User: An arginine sits between a tyrosine and an isoleucine on an exposed strand of molybdenum cofactor biosynthesis protein B. How does this 85-residue minibinder approach it?

Target: MIKVGILTVSDKGARREREDQSGKVINEIVKKIKGETKYYRIIPDEKDIIQDELIKAVDELHLDLILTTGGTGLGERDVTPEATLSVIEKEVPGISEIIRSESFKKTSRAILSRAVAGVRKKCLIINLPGSPKGVRESLEIILDTIPHGIEILKGKATECAGQEKGN

Starting binder: MTPEEALEKAKELAKEFFTPEDLSDIEAWIEPSSEENPDEYILTIAFFQKDAKSNYRKMQEFEDVAEELVKDDPQFILLFDLVED

Here is the predicted structure of the unmutated complex.
């Protein structure tokens, strides 16, 4: 079982009657990799709040996977990547690169995404687009690889290249 | 516990934990997480305040207590919504 945290970063998505479609899409999709949502928050586009939530999810709650949605564009209040970079110990650039590359096939605007992915302690943190469609498409690109990455972080598996060489 | 019981306990806890001076409003509701998972519920508790950073630590303390409320009821996912009014 993969312990999942969902952080929806949005100033606009915080209306009391407004459904968090992107967060719900994340919750649905992670079930396919035996993910269970253990932490779910909607927070404003404030760097220090995002940092605090990421640190709590990793350091206090010991989650395996944190998926953020929103705050990855060029807007003045778009600071999710900066907050994420400030708390990760290692960047995993291939995750964000493949998401942008595959998304570019559908829209040239994909290159404007500043999303990042990285590791803090034994937790994988991935920034996703703000829209429900973007979330679904991005997760589907990387979904099958996430469990193996988490197994490596937990010390239960060797690196992919080693295993592919004739085990 | 039923969805209605979980919602009422969360509302009661919030009223005991916060004063009118802490927040401009607090609301709670419960709904199925999706049509595909009708036995899984998202219990949303929304904190309304003029500055998103006001009372953030007190809200985190409440969140920890509310998670204890449902710790034995895995059908409930608590969603805390920090609303800037």
């Amino acid at each position: 079982m993969i312990k999942v945290g969902i952080l929806t970063v949005s100033d606009k998505g915080a209306r009391r009657e407004r459904e968090d479609q992107s967060g719900k899409v994340i919750n649905e999709i992670v079930k396919k990799i035996k993910g269970e949502t253990k932490y779910y928050r909607i927070i404003p586009d404030e760097k220090d709040i995002i940092q605090d939530e990421l640190i709590k999810a990793v350091d206090e709650l010991h989650l395996d996977l944190i998926l953020t949605t929103g705050g990855t564009g060029l807007g003045e209040r778009d600071v999710t990547p900066e907050a994420t970079l400030s708390v990760i110990e290692k960047e995993v650039p291939g995750i964000s690169e493949i998401i942008r590359s595959e998304s570019f096939k559908k829209t040239s605007r994909a290159i404007l995404s500043r999303a990042v992915a990285g590791v803090r302690k034994k937790c994988l943190i991935i920034n996703l687009p703000g829209s429900p469609k973007g979330v679904r498409e991005s997760l589907e690109i990387i979904l099958d690889t996430i469990p193996h990455g988490i197994e490596i972080l937990k010390g239960k598996a060797t690196e992919c290249a080693g295993q592919e060489k004739g085990n | 516990m039923t969805p209605e019981e979980a919602l009422e306990k969360a509302k009661e806890l919030a009223k005991e934990f916060f004063t009118p001076e802490d927040l401009s409003d607090i609301e709670a509701w419960i709904e199925p997480s999706s049509e595909e998972n009708p036995d899984e519920y998202i219990l949303t508790i929304a904190f309304f305040q003029k500055d998103a950073k006001s009372n953030y630590r007190k809200m985190q303390e409440f969140e920890d207590v509310a998670e204890e409320l449902v710790k034995d009821d895995p059908q409930f996912i608590l969603l805390f919504d920090l609303v800037e009014d």

Advisor: That is target R41. The binder's third strand pairs with the backbone of its neighbours, Y40 and I42, while the binder's second helix lies over R41 and an adjacent target helix. All structures and binding effects here are computed estimates that would need testing by experiment. Each variant mutates the parent sequence, meaning the best binder so far.

User: Does P32Q compromise recognition of the target?

Advisor: Yes, predicted recognition is severely compromised. P32, on the binder's first strand, only grazes target K24, yet with glutamine there the binder cannot be placed reliably. So small a contact doesn't explain the loss, though proline's rigidity may support the local fold.

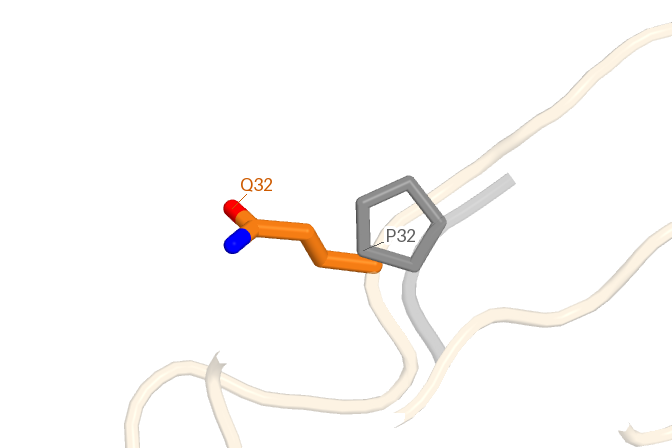
Close-up of P32Q, with the old side chain gray and the new one orange; target residues, blue in close-ups, are too distant to appear here. Dashes in these pictures mark polar contacts in a single prediction; a bond that most other predictions lack is treated as absent in the text.

User: Is the I42A variant better, worse or a tie?

Advisor: Far worse, by prediction. The binder's I42, on its second strand, rests against target K24 and Y40, and the alanine variant has no dependable binding arrangement. Removing three carbons probably leaves a gap in that packing.

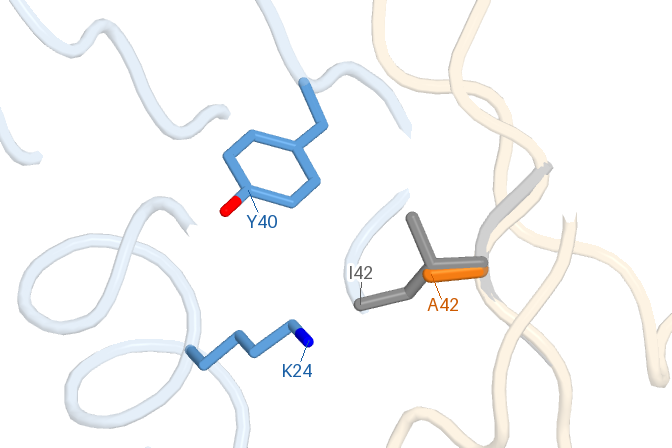
Binder mutation I42A, overlaid on the parent's pose, with target K24 and Y40.

User: Is Q60H+E63M a stronger binder than the parent sequence, or a weaker one?

Advisor: A stronger one, as modelled. On the second helix, Q60 hardly reaches the target, whereas H60 hydrogen-bonds to target E53 and leans on K56. M63 gives up a salt bridge to target R41 but still packs against it, and removes a negative charge near E53. Either mutation could be responsible, and both enter the parent sequence.

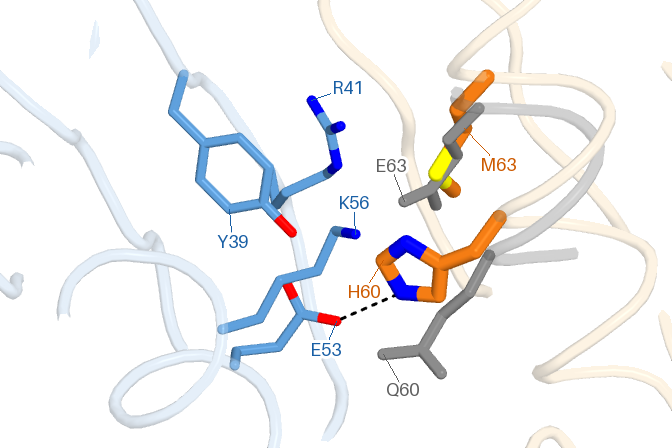
Q60H+E63M with target Y39, R41, E53 and K56.

User: Is L78V an upgrade for binding?

Advisor: No, it's a predicted downgrade. Leucine and valine at this third-strand position both just brush target Y40 and R41, so the contacts offer no clear explanation.

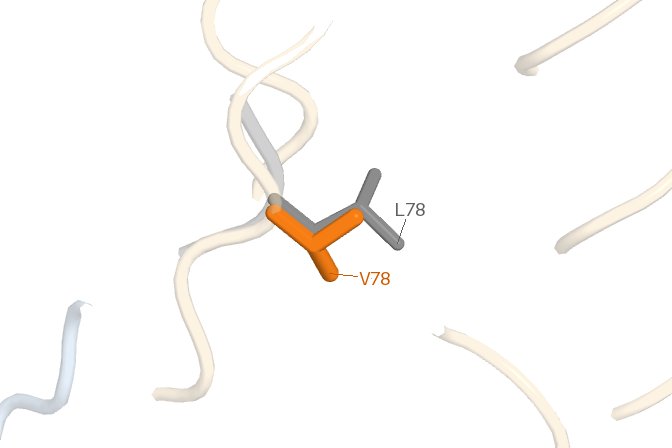
L78V, with no target residue near enough to draw.

User: Does A52I compromise recognition?

Advisor: No, predicted recognition improves. Alanine on the second helix scarcely reaches target P44 and I49, while isoleucine settles against both. The larger hydrophobic side chain plausibly fills the space over this nonpolar patch. A52I joins the parent sequence.

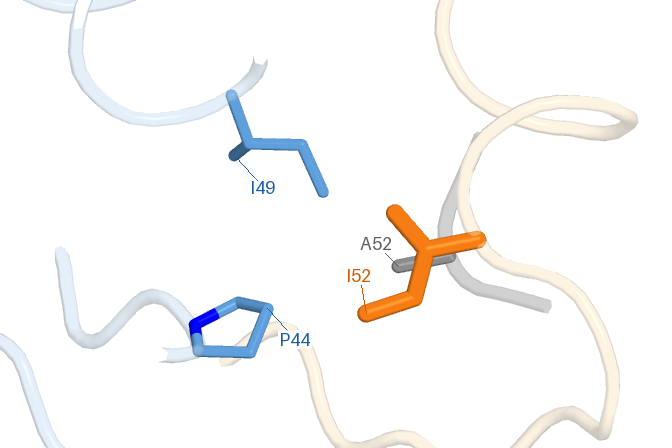
A52I with target P44 and I49.

User: How would you tag L82D: better, worse or tie?

Advisor: Worse, in the prediction. This third-strand position keeps its backbone hydrogen bond to target I42, and aspartate adds a salt bridge to R41, but binder I52 loses contact with target I49. Stripping water from a carboxylate may cost more here than the ion pair repays.

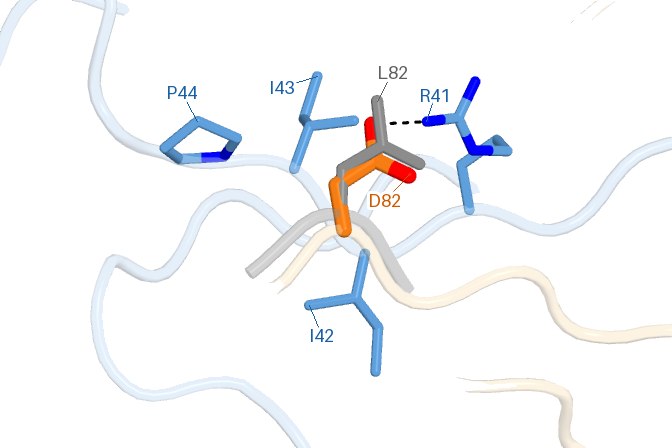
L82D with target R41, I42, I43 and P44.

User: Which describes E27W+Y56V, a stronger binder or a weaker one?

Advisor: A much weaker one, as computed. On the first strand, W27 replaces a salt bridge to target R15 with packing. On the second helix, Y56 lies against target D52 and hydrogen-bonds to E53, while valine makes no lasting contact. Losing the tyrosine is a plausible cause, but this pair cannot separate the two effects.

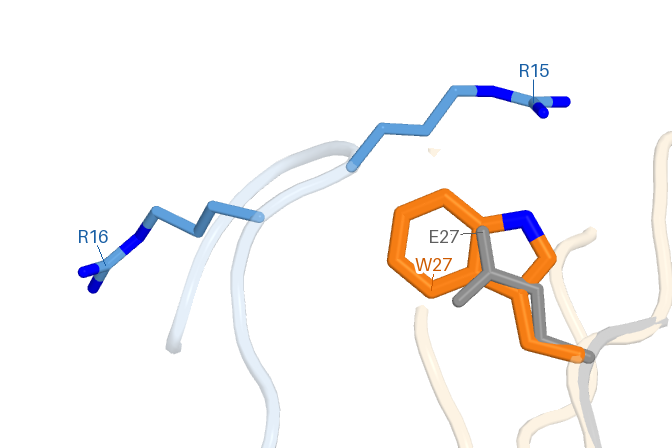
E27W with target R15 and R16.

User: Is L82V+V83W an upgrade over the parent sequence?

Advisor: No, it's expected to be a downgrade. V82 keeps the backbone bond to target I42 and adds contact with P44. Next along the third strand, V83 touches target G13, whereas tryptophan spreads across K12, G13 and R18. These added contacts don't explain the decline, and neither mutation can be blamed alone.

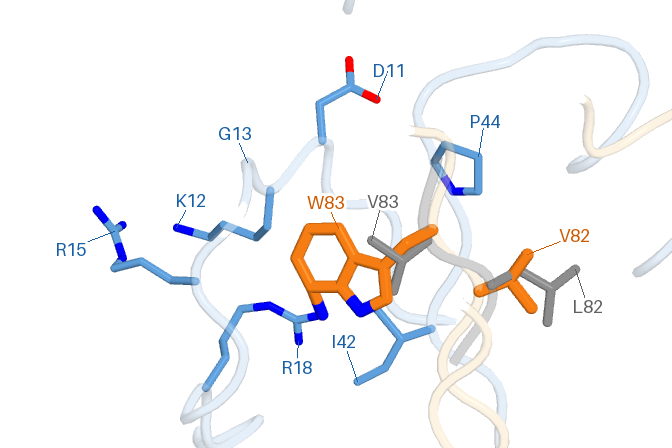
L82V+V83W with target D11, K12, G13, R15, R18, I42 and P44.

User: Does E67R compromise recognition?

Advisor: Yes, recognition is predicted to suffer. E67, on the second helix, sits at the fringe of target K38 and R41. Arginine reaches target L61 but brings its positive charge near K56, so repulsion is a likely cause.

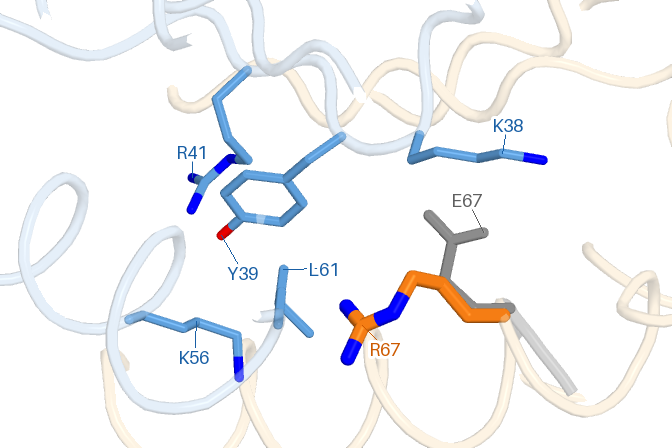
E67R with target K38, Y39, R41, K56 and L61.

User: Better, worse or tie for N37Y?

Advisor: A predicted tie. Either side chain in this binder loop rests on target K31, and elsewhere binder D64 loses its salt bridge to target K56. The ring brings no evident advantage, so the parent sequence keeps N37.

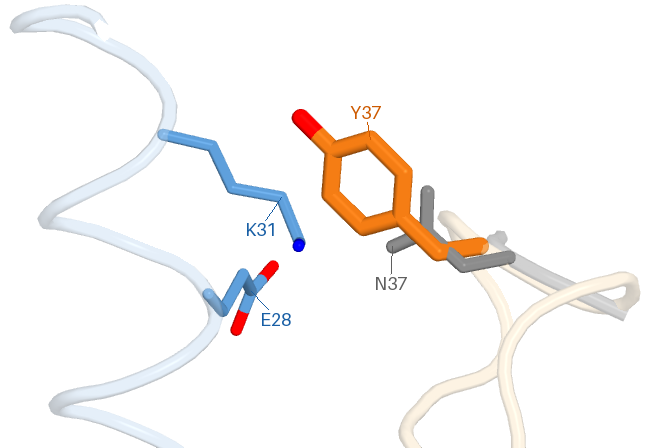
N37Y with target E28 and K31.

User: Does E27Y make a stronger binder or a weaker one?

Advisor: Neither; it is modelled to bind about equally. Glutamate's salt bridge to target R15 gives way to tyrosine lying along R15, R16 and E17, and binder S24 gains a hydrogen bond to target R15. The new contacts may simply offset the lost ion pair. E27 stays.

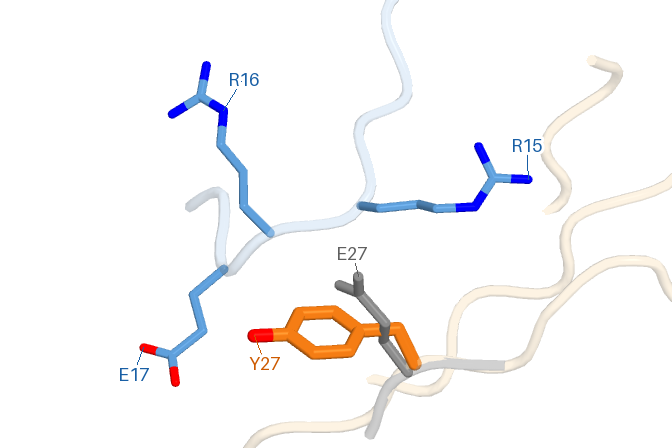
E27Y with target R15, R16 and E17.

User: Is L82I an upgrade?

Advisor: No, it's a sideways move in predicted binding, and L82 stays. Both residues make the same backbone bond to target I42. Set beside the aspartate result, this suggests that nonpolar character matters more here than exact branching.

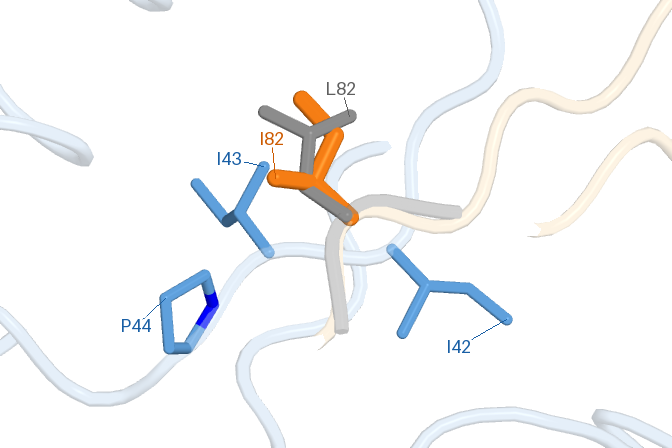
L82I with target I42, I43 and P44.

User: Does K53Y+H60W compromise recognition?

Advisor: Yes, computed recognition declines. On the second helix, Y53 trades lysine's salt bridge to target D48 for hydrogen bonds to E46 and D48, plus packing that extends to I49. W60 retains a hydrogen bond to target E53 and covers D52, E53 and K56. Losing a positive charge beside this acidic patch could hurt, as could tryptophan's bulk, but the cause is unresolved.

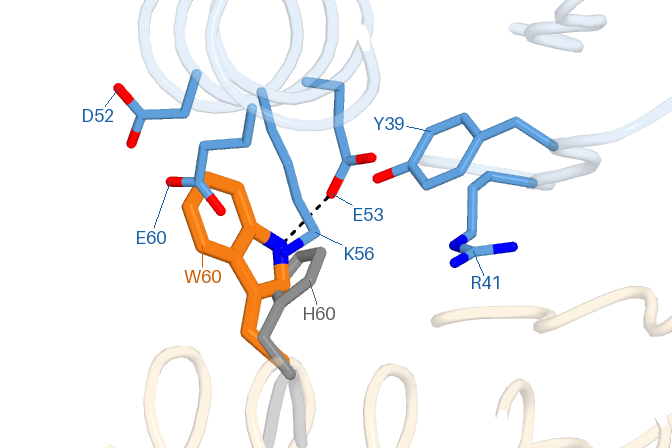
H60W with target Y39, R41, D52, E53, K56 and E60.

User: Which tag fits E40D+H60F: better, worse or tie?

Advisor: Worse, by a large predicted margin. E40, in a binder loop, hydrogen-bonds to target N27 and forms a salt bridge with K31, and the shorter aspartate loses both. F60 lies against target E53 and K56 but cannot make histidine's hydrogen bond. Polar losses at either position may contribute.

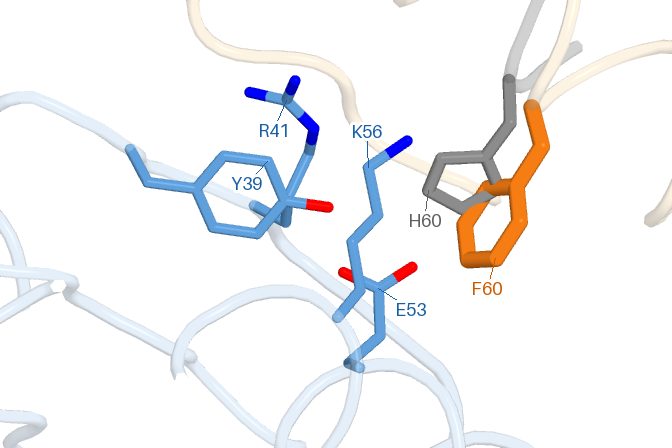
H60F with target Y39, R41, E53 and K56.

User: Is H60M stronger or weaker than the parent sequence?

Advisor: Weaker, according to the prediction. Methionine preserves the contact with target K56 but drops the hydrogen bond to E53. As a lone mutation, it supports the inference that histidine's compact, polar ring suits this charged spot.

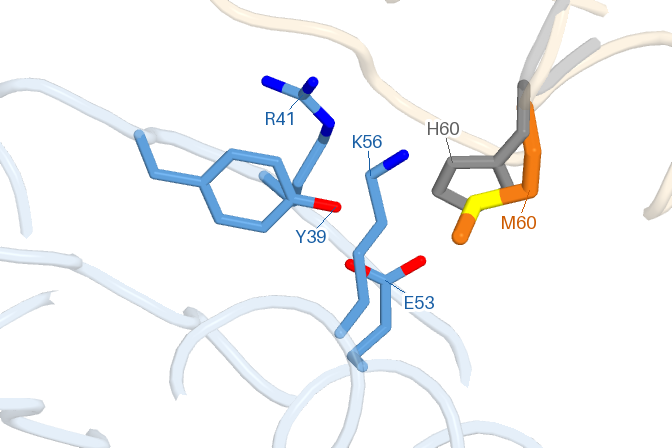
H60M with target Y39, R41, E53 and K56.

User: Is F80L an upgrade for binding?

Advisor: No, it's a modelled downgrade. Both residues on the third strand make backbone bonds to target Y40 and I42 and lie against R41, so the contacts don't distinguish them. An aromatic face may suit arginine's flat, charged group better than leucine does.

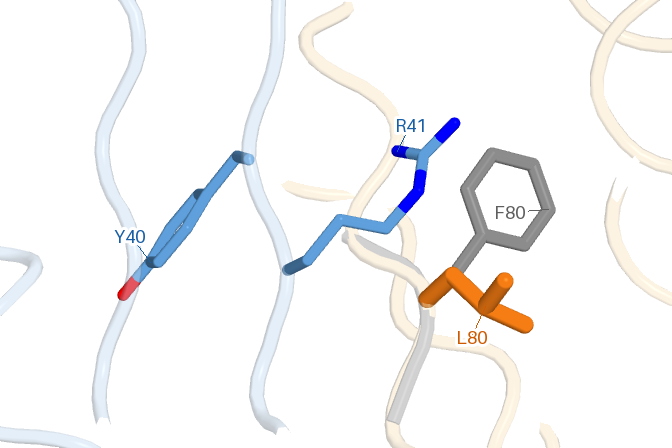
F80L with target Y40 and R41.

User: Does L79A compromise recognition?

Advisor: No, recognition is predicted to improve. L79, on the third strand, touches target Y40, R41 and I42, while alanine touches only Y40. Elsewhere, binder E27 and W29 gain contacts with target R18, and binder F48 with target R16, although binder D64 and I77 lose theirs with target K56 and Y40, respectively. The smaller side chain may let the binder settle differently. L79A enters the parent sequence.

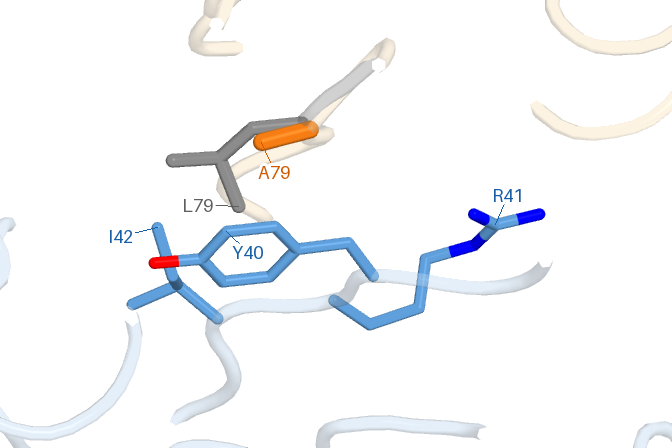
L79A with target Y40, R41 and I42.

User: Is E27D better, worse or a tie?

Advisor: A tie, as computed. Glutamate forms salt bridges with target R16 and R18, while aspartate keeps only the one to R18. The second bridge apparently adds little, and E27 stays.

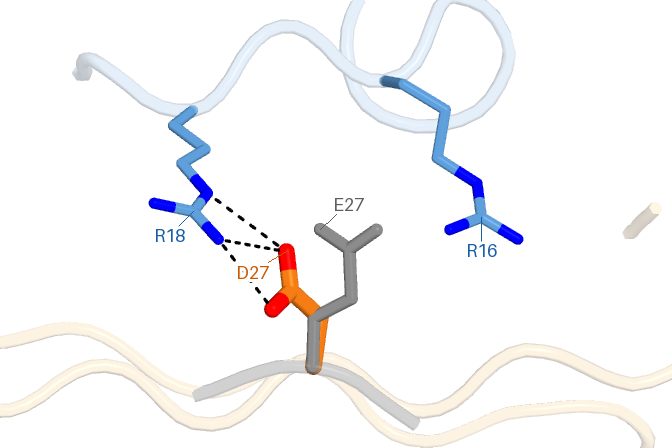
E27D with target R16 and R18.

User: Which design is best overall?

Advisor: The one carrying A52I+Q60H+E63M+L79A. It is predicted to bind far better than the starting design, with a confidently modelled interface.

Final binder: MTPEEALEKAKELAKEFFTPEDLSDIEAWIEPSSEENPDEYILTIAFFQKDIKSNYRKMHEFMDVAEELVKDDPQFILAFDLVED

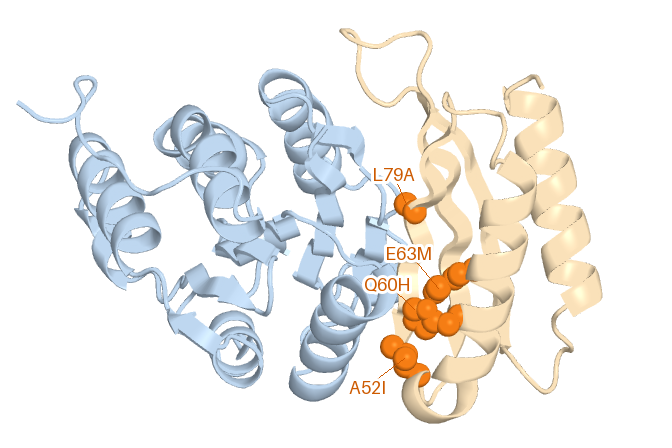
The final complex, with the target pale blue, the binder pale orange and side chains that differ from the start as orange spheres.

User: What does this target want from a binder?

Advisor: The predictions favor a strand that pairs with target Y40 and I42 through the backbone of binder positions 80 and 82. Along it, they prefer small alanine at 79, phenylalanine over leucine at 80, and nonpolar leucine or isoleucine at 82.

On the binder's second helix, they favor isoleucine at 52 against target P44 and I49, and histidine at 60 bonding to target E53. Methionine at 63 covers target R41, though its own contribution is not isolated. Binder E40, K53 and Y56 supply polar contacts that seem worth keeping, on the evidence of paired mutations only. Binder positions 27 and 37 tolerate the single substitutions tried.

The predictions argue against replacing binder P32 with glutamine, trimming binder I42 or L78, or placing an acid at 82 or a positive charge at 67. They favor side chains matched to the local space and charge, since extra contacts alone often bring no expected gain in binding.